# Mutating a nanobody against a class I SAM-dependent methyltransferase

A cysteine lies on a helix of this class I SAM-dependent methyltransferase, within a site that extends across neighbouring strands and loops. The binder is a nanobody modelled against that surface.

Target sequence: MSQSQKNSAAPNEKLSFLESLARDVALVLKSLGGSAHQNVVIDCVAAMKRNRGEPVAPDLRNAVVEAFERYSQWFTRPFGEGSMRWALIAEPG

Starting nanobody: EVQLVESGGGLVQPGRSLTLSCAASGFTLNDDFAGWYRQAPGKQRELVAAILGSKLYYIDSVRGRFTISRDNAKNSIYLQMNSLRPEDTALYYCARVDIDDDFQEPLYYWGQGTQVTVSS

The two are predicted to dock like this:
């Protein structure tokens, strides 16, 4: 459906950003006991980034969901497609 | 009617301590996500500490100084704030997230806020 825009970022620069985000997401999930609703994860990740002095982009929600989906070696939807709950199944190395 | 009422804020000197309380009425606090957020002038409201079941989350700048806790008998959540710094100055809000269904957006309930001012 939605065409991913291929405007300015090189593919490996986007992958580096998403991997860094996914690592932060994994840390948040671990802190919350390994499973949480994505909105709670987004709140925690936003707070983490602001506390480090990092900007929080308006599209953070979409980026977090993309990180969850892109890094399926670390994350799963324990209740299947359409669920907003995510679980950590492996820690990033 | 669901209400969250914060209390315990005040004006204190750096290095001092405060305990914030958040009393819930109209529902029973349980394993759902609850948190303390703060909003400094000109800034966005940000999560500071959270509790989910028995798990605790803190932003790095308060870890080791702030402690969130829950007392189910009093239907209340607390934030113990030690070694307060001027940068902790903010309006502190208690929030609860009601996750009825993992396929839907959760409902957020907010208190009115309690002011914490850390100044000489």

Every structure and effect here is computed from a model of the interface, and none is measured. Numbering is sequential along each chain, with no antibody scheme. Target residues are labelled as such, and all others are the nanobody's. Each mutant is compared with the parent sequence, the best design up to that point.

## Q104E and P106E

Together, Q104E and P106E in CDR3 make predicted binding much weaker. In the parent sequence, the Q104 backbone hydrogen-bonds to target H37, and P106 rests against target H37 and N39. The mutant cannot be placed reliably on the target. Losing the rigid proline may loosen the loop, but the added negative charge could also be responsible.

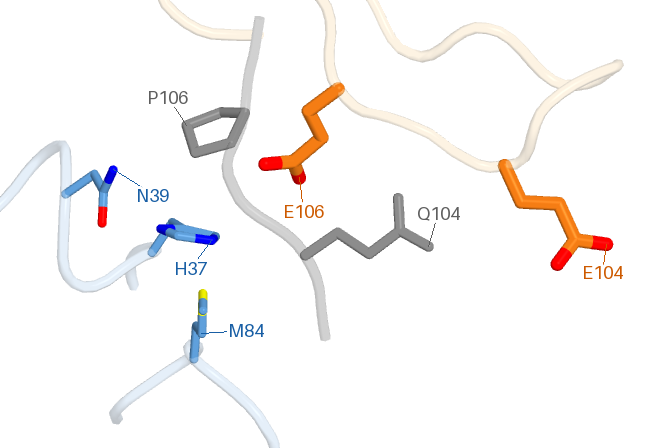
Q104E and P106E are laid onto the parent's pose near target H37, N39 and M84, with old side chains gray, new ones orange and target residues blue. These views use one predicted model apiece and draw its polar contacts as dashes; the text goes by what most predictions agree on, which may be fewer bonds.

## Y57L and E105D

Y57L in CDR2 with E105D in CDR3 gives a predicted gain. Y57 lies against target C44 and hydrogen-bonds to its backbone. Leucine gives up that bond but touches both target L32 and C44, a reasonable match for a nonpolar patch. The shorter D105 keeps the salt bridge to target R61 while losing the hydrogen bond to target N39 and contact with target M84. Framework Q44 also stops packing against target R50.

Either mutation could account for the gain, and both enter the parent sequence.

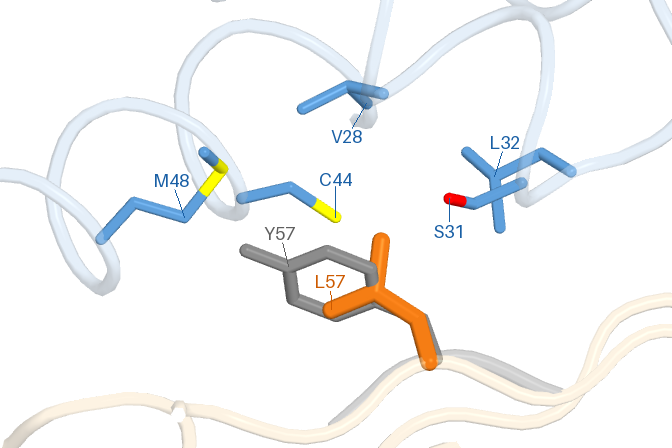
Y57L is shown beside target L32, C44 and M48.

## D102T and P106N

A large predicted loss follows D102T and P106N, both in CDR3. Threonine keeps the main-chain hydrogen bond to target M84 and touches target F79, but loses the aspartate's packing and salt bridge with target R85. N106 makes no lasting contact where proline met target H37 and N39. Contacts shift elsewhere too, with F33 leaving target C44, which suggests a disturbance beyond the loop.

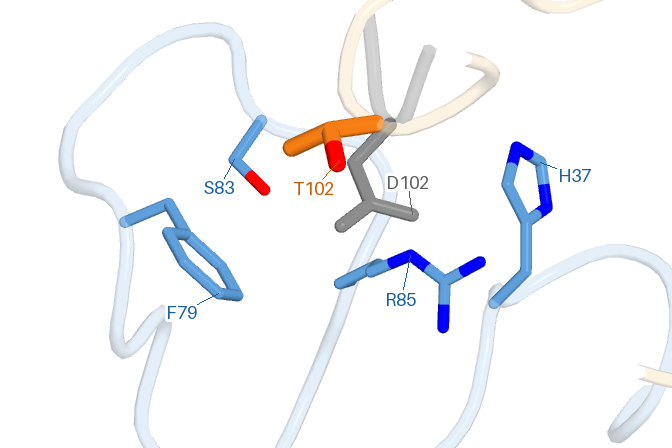
D102T appears with target H37, F79, S83 and R85.

## I99E and F103D

The CDR3 mutations I99E and F103D weaken predicted binding sharply. In the parent sequence, I99 leans on target H37 and F103 covers target G82 and S83. The mutant has no dependable pose. Carboxylates are costly to remove from water, so they are probably poor substitutes for these nonpolar side chains.

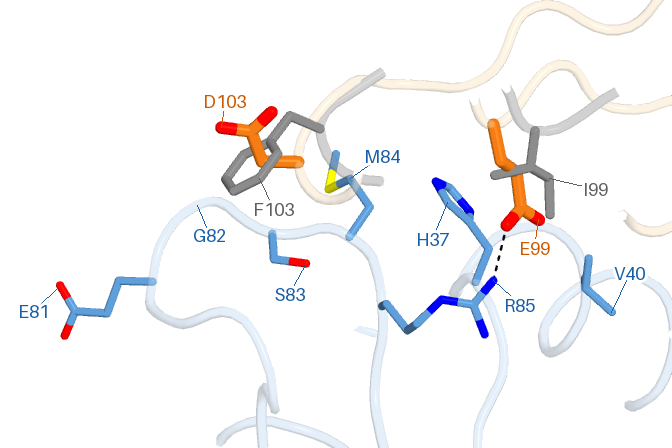
I99E and F103D are drawn with target H37, G82, S83 and their neighbours.

## L57Y and D101S

Predicted binding is stronger with L57Y in CDR2 and D101S in CDR3. The returning tyrosine regains its hydrogen bond to the backbone of target C44 and gives up contact with target L32. D101 has no stable partner on the target, and S101 only grazes target H37.

These contacts do little to explain the gain. Removing an unpaired charge from an acidic loop may help, though that mutation is not tested alone. Both are carried forward.

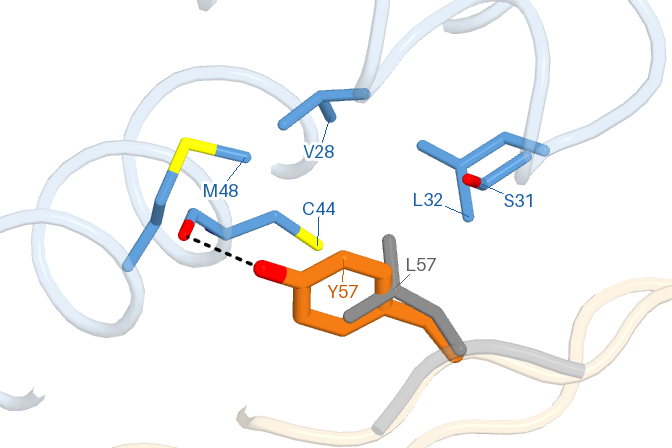
L57Y is shown among target V28, S31, L32, C44 and M48.

## D102T

On its own, D102T causes a large predicted loss. D102 sits against target F79 and R85, pairs its backbone with that of target M84, and forms a salt bridge with target R85. With threonine, no convincing complex emerges. A neutral, branched side chain cannot replace the ion pair, which plausibly helps anchor this part of CDR3.

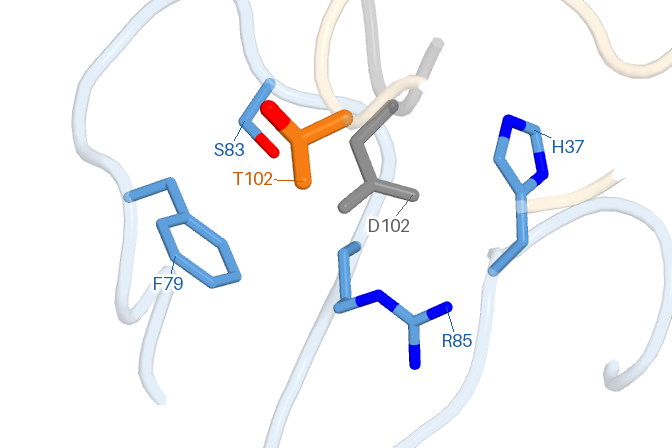
D102T is seen near target F79, S83 and R85.

## Y57I and P106E

Combining Y57I with P106E leaves predicted binding far weaker. The mutations remove the tyrosine that meets target C44 and the proline that meets target H37 and N39, and the resulting pose is uncertain. P106E also features in an earlier large loss, which casts suspicion on it without clearing isoleucine.

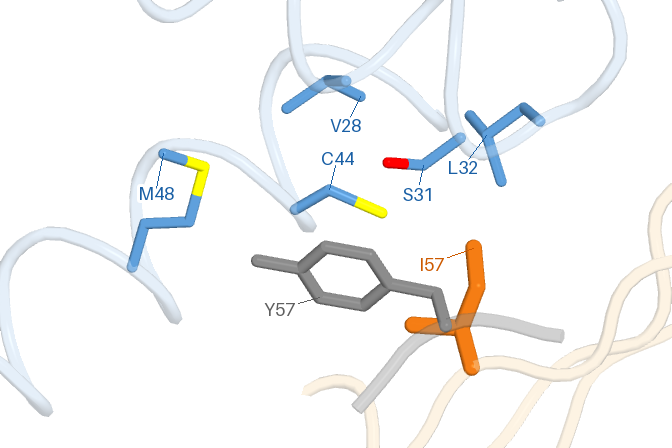
Y57I appears beside target L32, C44 and M48.

## F33W

The single CDR1 mutation F33W brings a steep predicted loss. Phenylalanine fits against target V40 and C44, whereas tryptophan touches target L32 and V40. Meanwhile, L52 loses contact with target L32, D60 loses its backbone hydrogen bond to target N51, and Y108 no longer packs against target D43. The larger ring seems to nudge the nanobody out of place, so extra hydrophobic surface at one position can cost contacts at others.

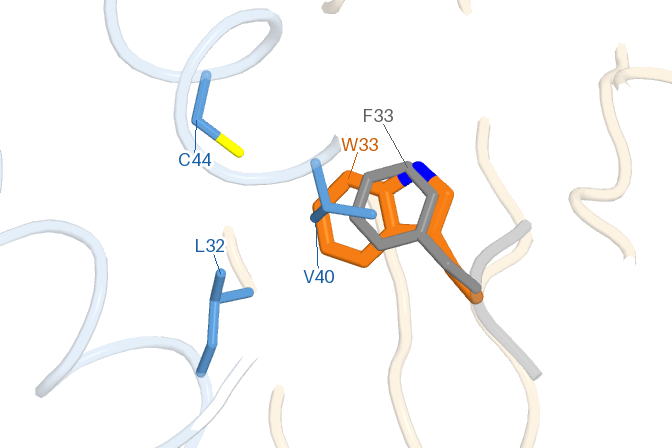
F33W is drawn with target L32, V40 and C44.

## F103Y and P106F

With F103Y and P106F, predicted binding is much weaker. F103 normally lies over target G82 and S83, and P106 against target H37 and N39, but the mutant's placement is too uncertain to read contacts from. The new hydroxyl may be hard to accommodate, or phenylalanine may be too bulky a replacement for proline.

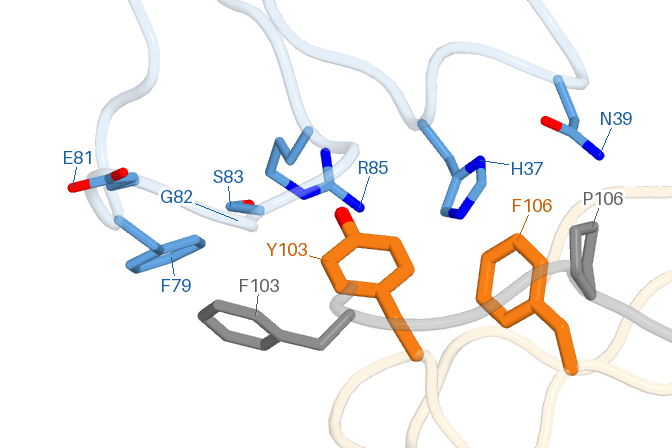
F103Y and P106F are overlaid on the parent's pose near target H37, N39, G82 and S83.

## Y57I and F103S

The mutant carrying Y57I and F103S shows a large predicted loss. It lacks both the ring at target C44 and the ring over target G82 and S83, and finds no reliable position. Serine offers little packing surface and isoleucine branches close to the backbone, so either could spoil the fit.

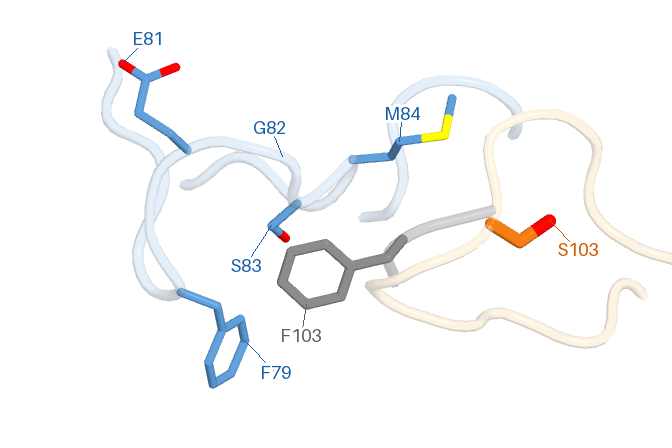
F103S is shown with target F79, G82, S83 and nearby residues.

## I59Q and V97G

Predicted binding falls steeply with I59Q in CDR2 and V97G in CDR3. In the parent sequence, I59 contacts target A47 and N51, while V97 contacts target V40. No trustworthy pose is found for the mutant. Glutamine adds polarity and glycine removes a side chain altogether, so both may erode nonpolar packing along the target helix.

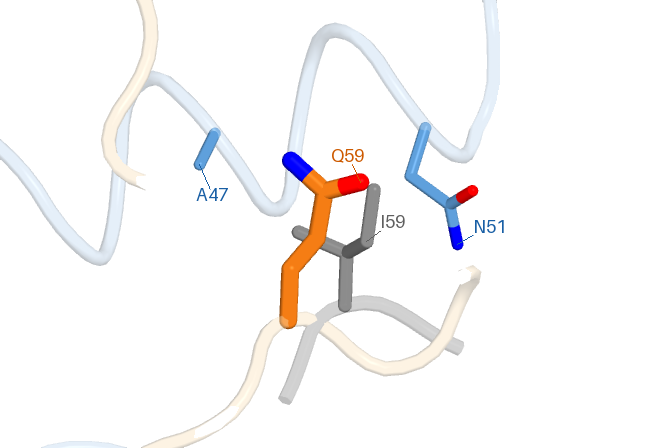
I59Q appears next to target A47 and N51.

## L56Y and F103V

L56Y in CDR2 and F103V in CDR3 produce a large predicted loss. L56 only brushes target S31, whereas F103 rests on target G82 and S83. The mutant's pose is unresolved. Valine may be too short to cover that loop, although a bulky tyrosine at the interface edge could also interfere.

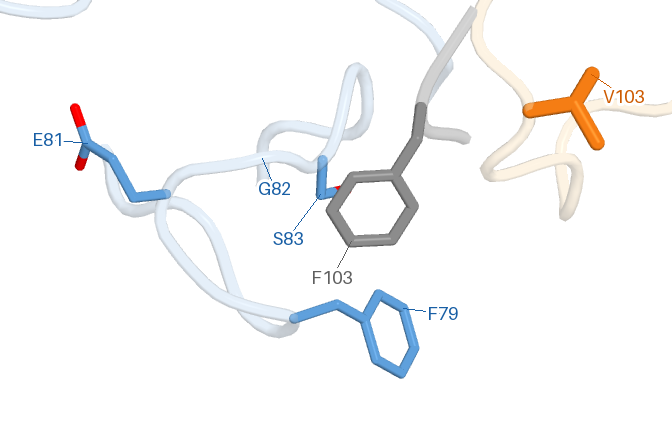
F103V is drawn near target F79, E81, G82 and S83.

## F33W and F103L

Pairing F33W with F103L makes predicted binding far weaker. The original rings meet target V40 and C44, and target G82 and S83, respectively, and their replacements yield no credible arrangement. Because F33W alone already causes a large predicted loss, this mutant says little about leucine at position 103.

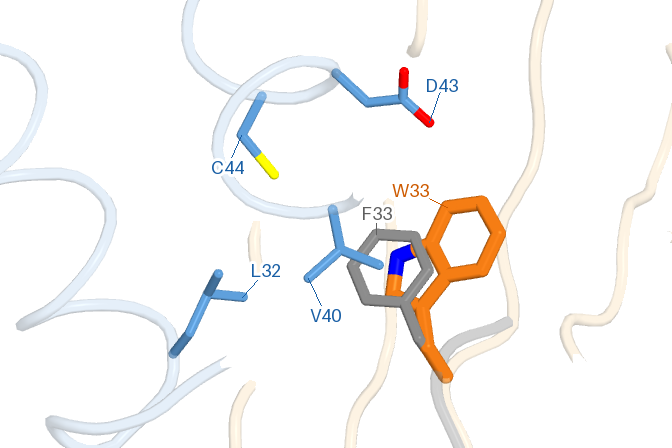
F33W is laid onto the parent's pose beside target L32, V40, D43 and C44.

## Y57F

Y57F alone yields a predicted gain. Removing the hydroxyl ends the hydrogen bond to the backbone of target C44, yet the ring stays against that residue and now also meets target M48. Framework L47 adds contact with target D43.

Cysteine and methionine offer a largely nonpolar surface, where a hydroxyl may cost more to bury than its hydrogen bond repays. F57 joins the parent sequence.

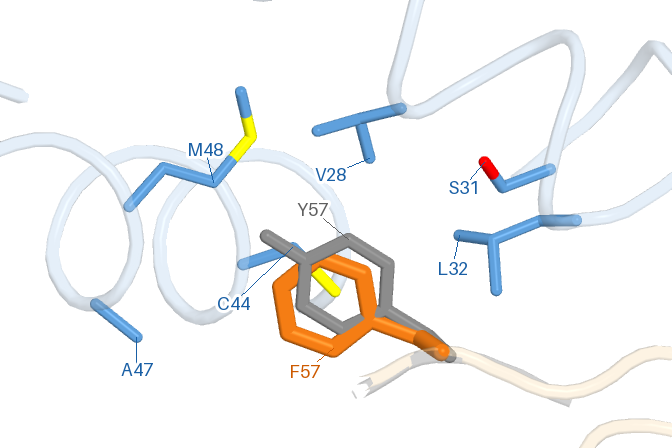
Y57F is shown among target L32, C44, A47 and M48.

## D105E

Predicted binding is essentially unchanged by D105E. Both acids form a salt bridge with target R61. The longer glutamate adds a hydrogen bond to target N39 and contact with target M84, and F103 picks up target F79. The extra contacts bring no evident benefit, perhaps because ordering a more flexible side chain has its own cost. The parent sequence keeps D105.

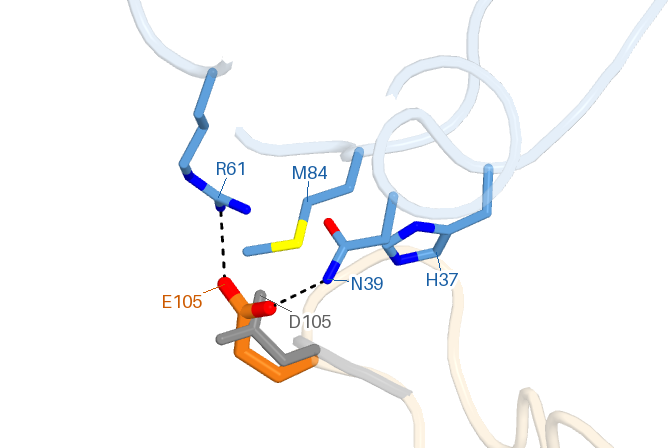
D105E appears with target H37, N39, R61 and M84.

## D102A and F103H

D102A with F103H results in weaker predicted binding. Neither new residue holds a consistent contact, so the aspartate's links to target F79, M84 and R85 disappear along with the ring's packing over target G82 and S83. This stretch of CDR3 appears to disengage, though the share of each mutation is unknown.

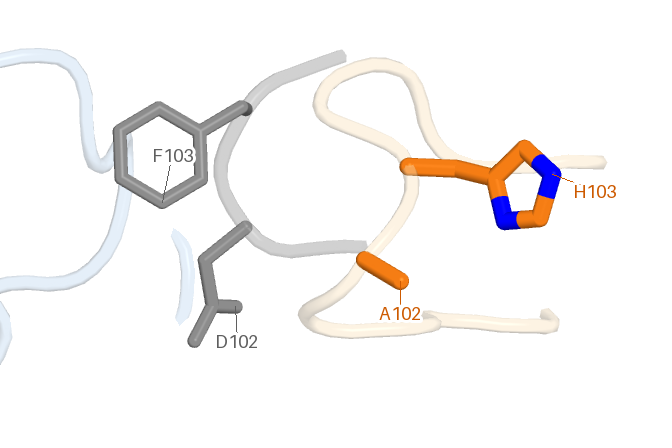
D102A and F103H are shown with the parent nanobody laid onto the mutant's pose.

## V97W and D102L

A predicted loss accompanies V97W and D102L. Tryptophan extends the valine's contact with target V40 to target N39 and D43, but F33 loses target C44 and I99 loses target H37. Leucine preserves the aspartate's packing and main-chain bond and adds a backbone hydrogen bond to target S83, yet cannot form the salt bridge with target R85. Crowding, the missing charge or both may outweigh the new contacts.

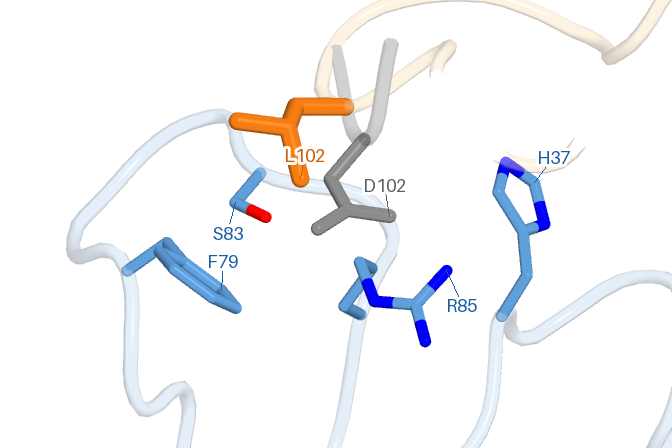
D102L is drawn beside target H37, F79, S83 and R85.

## The resulting design

The best design carries Y57F, D101S and E105D, and its predicted binding is much stronger than that of the starting nanobody.

Final sequence: EVQLVESGGGLVQPGRSLTLSCAASGFTLNDDFAGWYRQAPGKQRELVAAILGSKLFYIDSVRGRFTISRDNAKNSIYLQMNSLRPEDTALYYCARVDIDSDFQDPLYYWGQGTQVTVSS

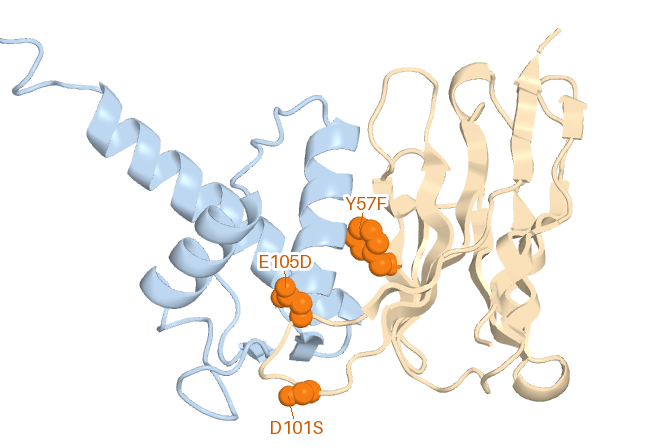
The whole final complex shows the target in pale blue and the nanobody in pale orange, with side chains that differ from the start as orange spheres.

## What this target wants from a binder

On the helical face, the predictions favor nonpolar side chains of closely matched size. F33 covers target V40 and C44, and F57 covers target C44 and M48. Single mutations support phenylalanine over tryptophan at position 33 and over tyrosine at 57. L47, L52, I59 and V97 extend this packing. Polar groups surround it, with Y37 and Y108 at target D43, Q44 and E46 at target R50, and D60 and S61 at target N51, although these are untested by mutation.

In CDR3, the predictions favor aspartate at 102, facing target R85, and either acid at 105, facing target R61. They also favor keeping I99, F103 and P106 against the region around target H37 and G82, with serine at 101, though that evidence comes only from paired mutations.

The changes to avoid, on these predictions, are enlarging F33, removing the charge of D102, and exchanging packing residues for charged or very small ones. Added contacts alone do not ensure a predicted gain.